Designing a nanobody against a GATA-type domain-containing protein from Morchella

How can a binder grip a surface that mixes nearly bare backbone, aromatic rings and positive charges? The site on this GATA-type domain-containing protein from Morchella posed that problem. It comprised a helix with glycines beside bulky side chains, and neighbouring strands and loops bearing arginine and lysine. Covering such a surface releases water from its nonpolar parts, but any polar group buried along with them needs a new partner.

Target sequence, possibly one domain of the protein: MASADSSRVNDHVSSGSSSGQGAAPPALFEVVKVYPSRGPMTQYRLASATTFTCSRCQRQKTAKLVATRNGQWDALLCNGCYGFIISRE

Starting nanobody: QVQLVESGGGLVQAGGSLRLSCGASGTISSKNTMGWYRQASGKQRELVASILSGRPPVYADSVKGRFTISRDNAKNTVYLQMNSLKPEDTAVYYCKAIFFSDDDFREYWGQGTQVTVSS

Backbone model:
């Protein structure tokens, strides 16, 4: 088989992994524990306190506990907002 | 470590009232939610009412206007005033508390108290 097939741009297009990127933590967030999900919500413990902006309260937080809705790491929730949300369900 | 103790359940006729109490013992963080859930026989446990410190309470649609949750922070106690009770309100009622900070999250449940509404 000719090696010309290995140069096809399909690998670049098939790297449409951008469509699935919301399910995995970015490298900045070193996860050390994943707690059982509660509906669409999943809480994580990080290796060290990490700075982020909470997508619900819009406050900047530096903390070890964060949560996602539907696995979306680009819209993190702080522990206070997580507790508020699950207390209403 | 926190323990939750419910009281005030019992048997009551439809249209009647009951007041449930839930006392929390032990060390309590300043940021917390407390609330009531219920589970009827053969059904999933459901939220009845919840209150976060400094925020308005939330109620299930089926109890709005009939039930009122309140808390006494000095006694670390949450109350559920249940008015205009219906047979459909028959269930075991559970107190729940969540205590949290940026780096900690602890959830506690009481053992439950039976409420039975006869027609």
């Amino acid at each position: 088989m000719a090696s010309a097939d290995s140069s096809r741009v399909n690998d670049h297009v098939s790297s449409g992994s951008s469509s699935g990127q919301g399910a995995a933590p970015p490298a900045l967030f070193e996860v050390v524990k994943v707690y059982p999900s509660r509906g669409p919500m999943t809480q994580y413990r990080l290796a060290s306190a990490t700075t982020f902006t909470c997508s619900r309260c819009q406050r900047q937080k530096t903390a070890k506990l964060v949560a996602t809705r539907n696995g979306q790491w680009d819209a993190l929730l702080c522990n206070g907002c997580y507790g508020f949300i699950i207390s209403r369900e | 470590q926190v323990q939750l103790v419910e009281s005030g359940g019992g048997l009551v006729q439809a249209g009647g009232s009951l007041r449930l109490s839930c006392g929390a013992s032990g060390t309590i963080s300043s940021k917390n939610t407390m609330g009531w859930y219920r589970q009827a026989s053969g059904k999933q446990r459901e939220l009845v009412a919840s209150i976060l410190s400094g925020r308005p309470p939330v109620y299930a649609d089926s109890v709005k206007g009939r039930f009122t949750i309140s808390r006494d922070n000095a006694k670390n106690t949450v109350y559920l005033q249940m008015n205009s009770l219906k047979p459909e309100d028959t269930a075991v009622y559970y107190c729940k508390a969540i205590f949290f900070s940026d780096d900690d999250f602890r959830e506690y449940w009481g053992q439950g108290t039976q409420v039975t509404v006869s027609s």

All structures and outcomes here were computed predictions, and none was checked by experiment. Residues are numbered sequentially along each chain, without an antibody numbering scheme. A script chose the changes, always in the nanobody, and applied them to the best design so far, called the parent.

1. R55T+F100Y altered CDR2 and CDR3 of the starting nanobody, which had no reliable placement on the target and so no contacts to assign. The modelled interface improved, and this design became the parent. Y100 lay against target N79 and G80, while T55 grazed target F84. Removing an arginine near a basic surface may have helped, as may the tyrosine, but their effects could not be separated.

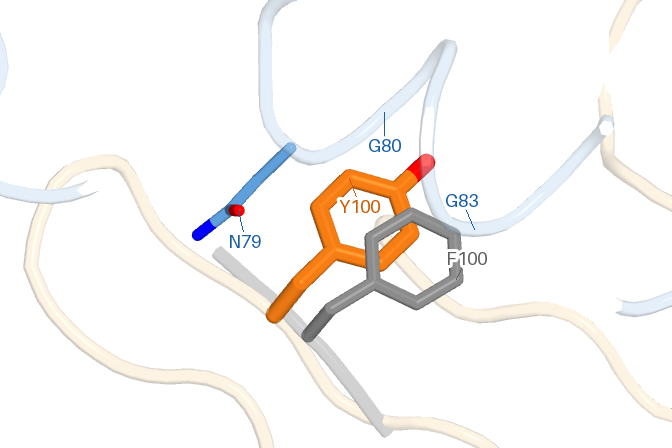
F100Y near target N79, G80 and G83, with the old side chain gray, the new one orange and target residues blue. Dashes in these pictures mark polar contacts in a single prediction; the text counts only contacts that most of the models share.

2. Y100G+D104G replaced the tyrosine resting on target N79 and G80, and an aspartate whose backbone hydrogen-bonded to that same N79. Computed binding went down sharply, and the parent stayed. The variant had no dependable binding mode. Two glycines probably cost both ring packing and the stiffness that held CDR3 in shape.

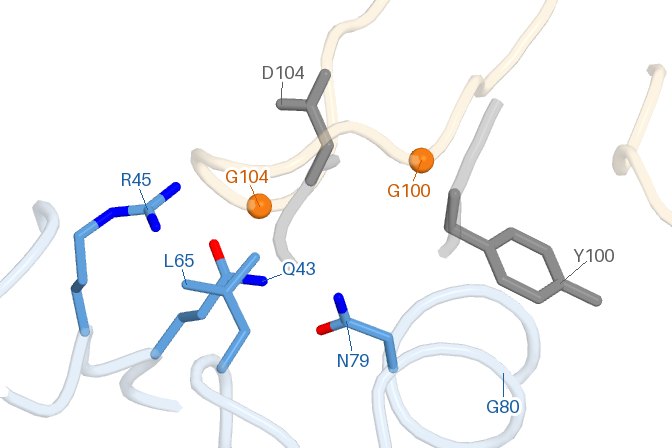
Y100G+D104G overlaid on the parent's pose, with target Q43, R45, L65, N79 and G80.

3. T33V changed a CDR1 threonine that only brushed target S87. The predicted effect was positive, and the change was carried forward. V33 packed against target G83 and F84, and binder S50 gained a hydrogen bond to target S87. Valine has threonine's branched shape with a methyl in place of the hydroxyl, which likely suited this nonpolar patch.

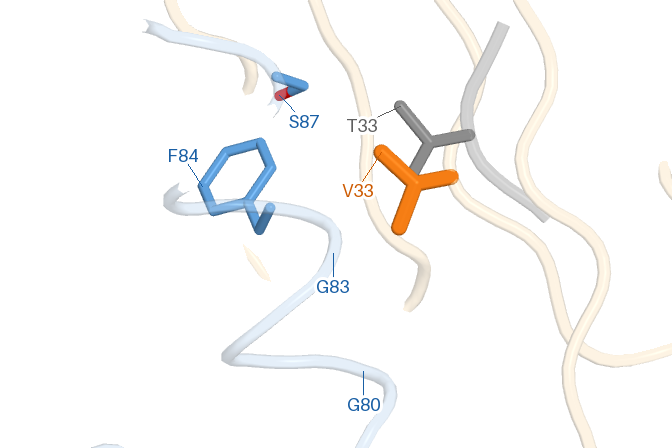
T33V beside target G80, G83, F84 and S87.

4. F105Y added a hydroxyl to a CDR3 ring nestled among target N79, Y82, G83 and I86. The change was predicted to be very harmful and was dropped. The nanobody could no longer be placed with confidence. The ring probably occupied a snug site with no room, or no hydrogen-bond partner, for a polar tip.

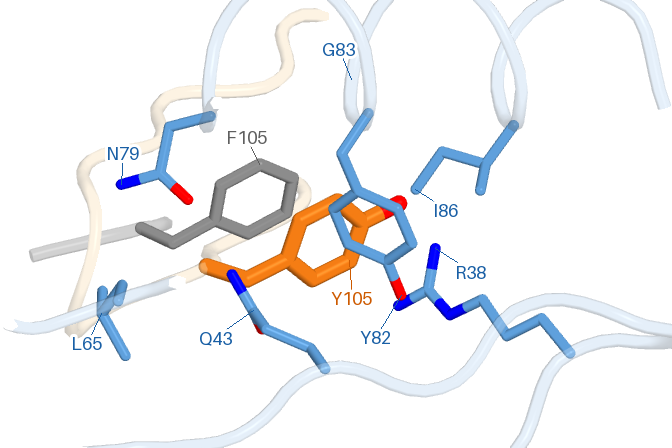
F105Y overlaid on the parent's pose, among target Q43, N79, Y82, G83 and I86.

5. Y100I+F105W exchanged two rings, the first lying on target N79 and G80, the second on target N79, Y82, G83 and I86. Predicted affinity decreased steeply, so neither change was kept. No convincing complex emerged. Tryptophan may have been too large where even tyrosine had failed, although isoleucine could share the blame.

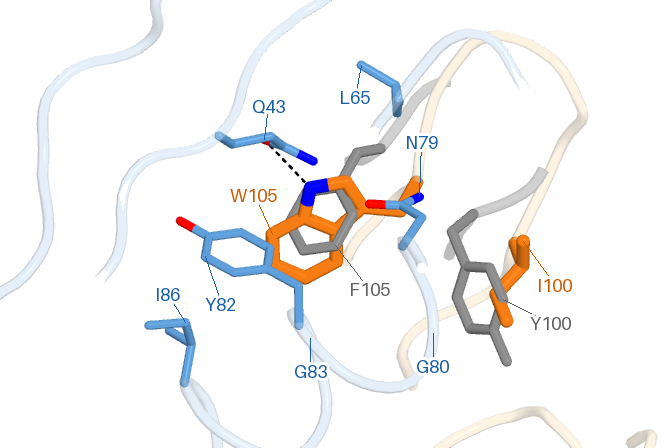
Y100I+F105W with target N79, G80, Y82, G83 and I86.

6. V33F enlarged the valine that sat against target G83 and F84. The modelled interface deteriorated badly, and valine remained. The variant's position was too uncertain to give contacts. Since glycine lets a partner approach the helix closely, a phenyl ring here plausibly held the two surfaces apart.

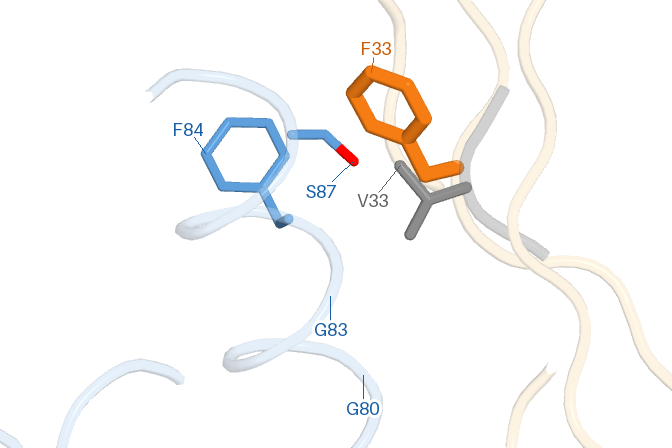
V33F near target G80, G83, F84 and S87.

7. S50Y replaced the CDR2 serine that hydrogen-bonded to target S87. The predicted effect was strongly negative, and the parent stood. Y50 made contact with target F84, S87 and R88, but the hydrogen bond disappeared, as did the packing of binder L47 on target R88. The large ring seemed to gain its contacts at the expense of the surrounding fit.

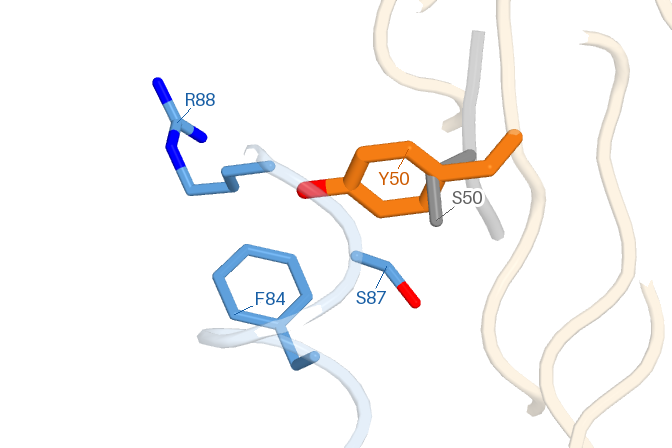
S50Y with target F84, S87 and R88.

8. V33A+I51M shortened the valine on target G83 and F84 and swapped an isoleucine that skimmed F84. Computed binding went far down, and both changes were discarded. A33 scarcely reached target S87, and M51 had no consistent contact. Binder S50 lost its hydrogen bond, while binder V58 and I98 lost their packing on target F84 and G83, respectively. Alanine may have underfilled the site, or methionine may have shifted CDR2.

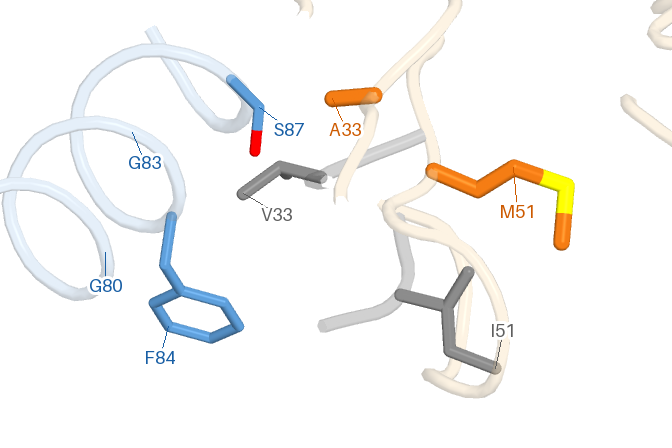
V33A+I51M near target G80, G83, F84 and S87.

9. L52I+D102W changed a leucine lying on target G80 and F84, and an aspartate that touched target A63 and formed backbone hydrogen bonds with target K64 and L65. The pair was predicted to be highly harmful and was rejected. The nanobody sat differently: I52 grazed target R56, while W102 lay against target R38 to M41, I86 and E89, with a backbone hydrogen bond to target R69. Tryptophan may have favored another patch, but its many contacts did not make a better design.

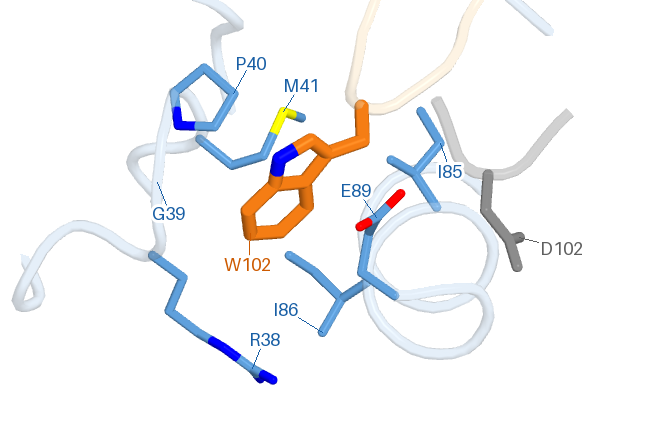
D102W, with the parent superimposed on the variant, near target R38, P40, M41, I86 and E89.

10. Y100Q+S101N replaced the tyrosine on target N79 and G80 and a serine with a backbone hydrogen bond to target N79. A large decrease in predicted affinity left the parent in place. Both new residues kept the same partners, so the contacts did not explain the result.

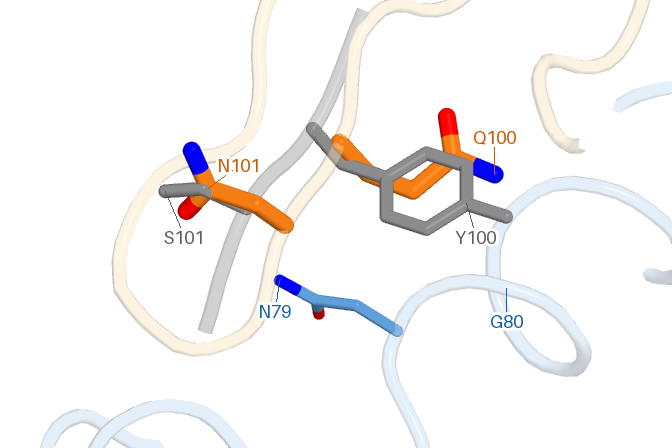
Y100Q+S101N beside target N79 and G80.

11. K96D+D104L reversed the charge of a lysine close to the likewise positive target R38, and replaced an aspartate now only lightly touching target L65 and N79. The modelled interface deteriorated severely, and the design was set aside. It had no trustworthy placement. Any relief of charge repulsion was apparently outweighed, perhaps because one of the old residues supported CDR3's shape.

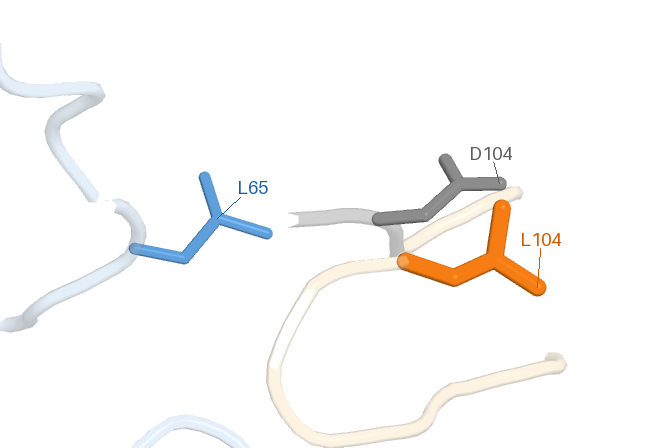
D104L next to target L65.

12. I51V+D102F trimmed the isoleucine that skimmed target F84 and replaced the aspartate running along target A63, K64 and L65. Computed binding went up, making this the new parent. V51 still only skimmed target F84, and F102 kept the backbone pairing with target K64, while binder S50 lost its hydrogen bond to target S87. These contacts offered no clear reason for the gain, and neither change was tested alone.

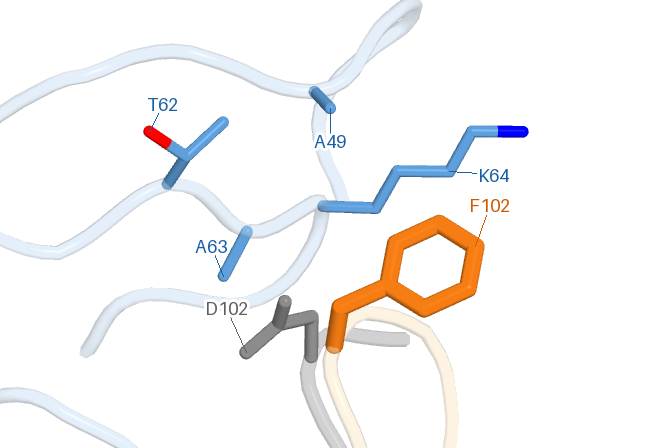
D102F with target A49, T62, A63 and K64.

13. V33K put a long, charged side chain in place of the valine on target G83 and F84. Predicted affinity decreased greatly, and the lysine was not retained. No binding mode could be assigned reliably. Both its length and the cost of burying a charge probably counted against it.

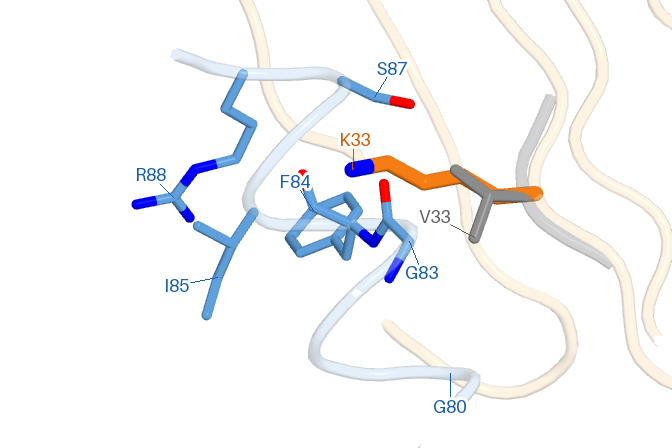
V33K overlaid on the parent's pose, near target G80, G83, F84 and S87.

14. V33L+S50Q lengthened that same valine and the serine, which now made only glancing contact with target F84 and S87. The predicted effect was heavily negative, and the parent was unchanged. The arrangement of the complex became uncertain. Crowding at either position would fit the earlier results with larger residues.

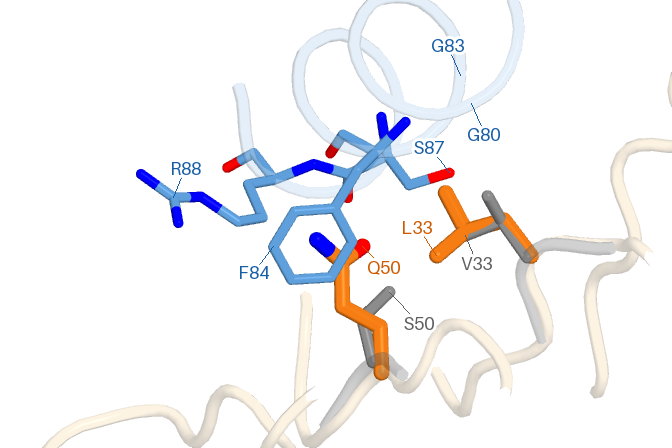
V33L+S50Q overlaid on the parent's pose, with target G83, F84, S87 and R88.

15. S50V+V58F replaced the serine at the edge of target F84 and S87 and a valine resting on target F84 and R88. The pair was predicted to be helpful and passed into the parent. V50 packed against target F84 and S87, and F58 against target F84 and R88. Binder T55 also settled onto target F84, and binder K96 gained a hydrogen bond to target S87. Together the changes probably enclosed the target's phenyl ring more fully.

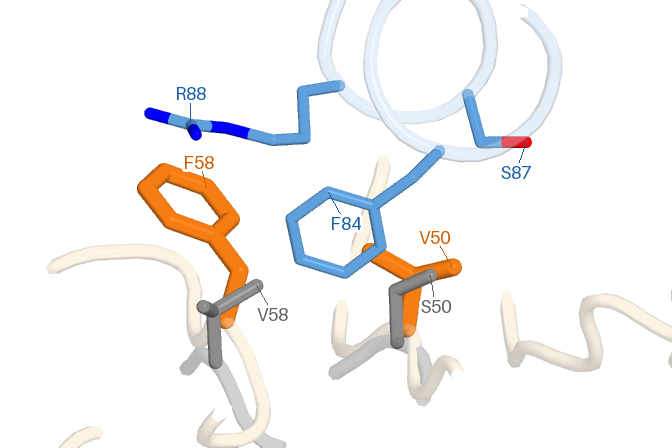
S50V+V58F beside target F84, S87 and R88.

16. V50P+F58Y changed both new residues, which between them covered target F84, S87 and R88. Computed binding went down by a wide margin, so V50 and F58 stayed. The variant lacked a credible position on the target. Proline, having no backbone NH, may have disturbed the nanobody's strand, though the added hydroxyl could also have mattered.

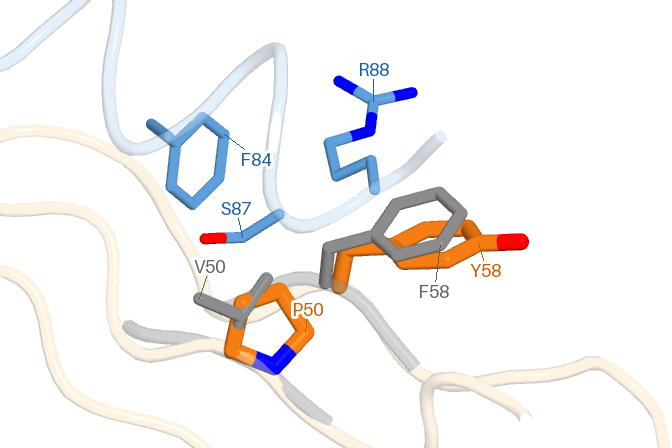
V50P+F58Y overlaid on the parent's pose, with target F84, S87 and R88.

17. S101R+D103G replaced two residues with backbone hydrogen bonds, the serine to target N79 and the aspartate to target R45; the aspartate also leaned on target K64. The modelled interface deteriorated greatly, and the changes were abandoned. The nanobody bound in another orientation, with R101 just reaching target L28 and G103 brushing target T51 and Q60. Adding positive charge and removing negative charge likely suited this basic region poorly.

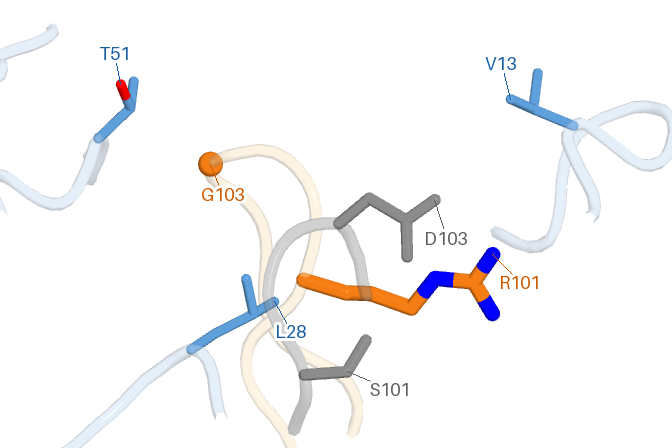
S101R+D103G, with the parent superimposed on the variant, near target V13, L28 and T51.

18. Y100M+D103Y exchanged the tyrosine on target N79 and G80 and the aspartate beside target R45 and K64. Predicted affinity decreased sharply, and the parent was kept. No well-defined complex remained. The loss of a flat ring, of a negative charge, or of both may have been responsible.

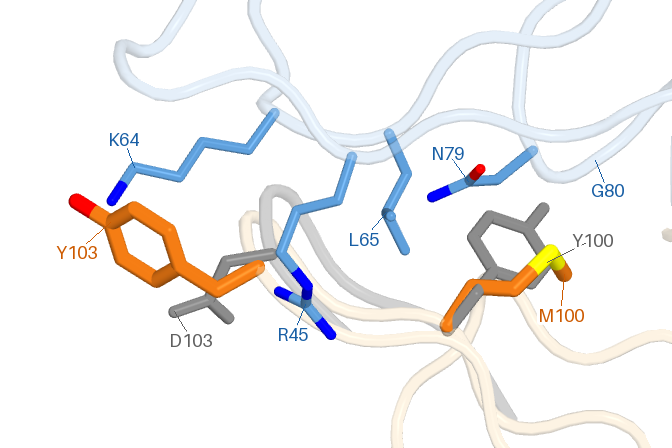
Y100M+D103Y with target R45, K64, L65, N79 and G80.

The best overall was design 15, carrying T33V+S50V+I51V+R55T+V58F+F100Y+D102F. Its predicted binding was far better than that of the starting nanobody, and its interface was modelled with confidence.

Final sequence: QVQLVESGGGLVQAGGSLRLSCGASGTISSKNVMGWYRQASGKQRELVAVVLSGTPPFYADSVKGRFTISRDNAKNTVYLQMNSLKPEDTAVYYCKAIFYSFDDFREYWGQGTQVTVSS

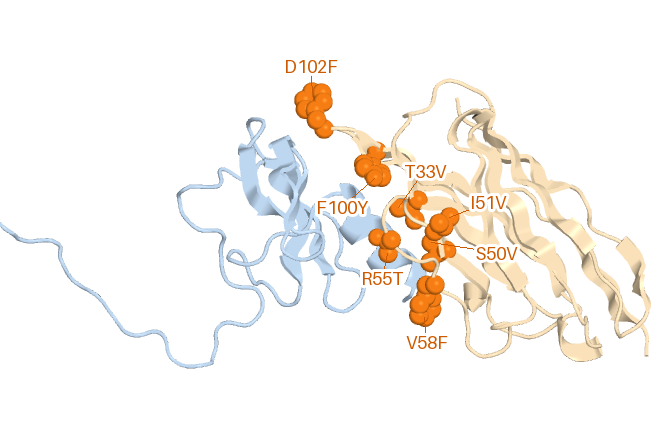
The final complex, with the target pale blue, the nanobody pale orange and side chains that differ from the start as orange spheres.

The predictions favored a close, mostly nonpolar fit along the target helix from N79 to R88. Binder V33, V50, L52, T55 and F58 surrounded target F84, while binder I98 and F105 covered target G83 and I86. Single changes gave the firmest evidence: valine at position 33 outperformed threonine, phenylalanine and lysine, and phenylalanine at 105 did not tolerate even an added hydroxyl. Paired changes suggested a small branched residue at 50, phenylalanine at 58 and tyrosine at 100.

Polar contacts bordered this core. Binder residues 101 to 103 made backbone hydrogen bonds with target N79, K64 and R45, and the favored sequence there was serine, phenylalanine, aspartate. Binder Y37 and K96 hydrogen-bonded to target S87, binder T55 did so to target R56, and binder E107 formed a salt bridge with target R38. The predictions favored keeping this border and avoiding bulky side chains at binder positions 33 and 50. Less certainly, because these came in pairs, they argued against proline at 50, losing the ring at 100, and glycines or added positive charge in CDR3.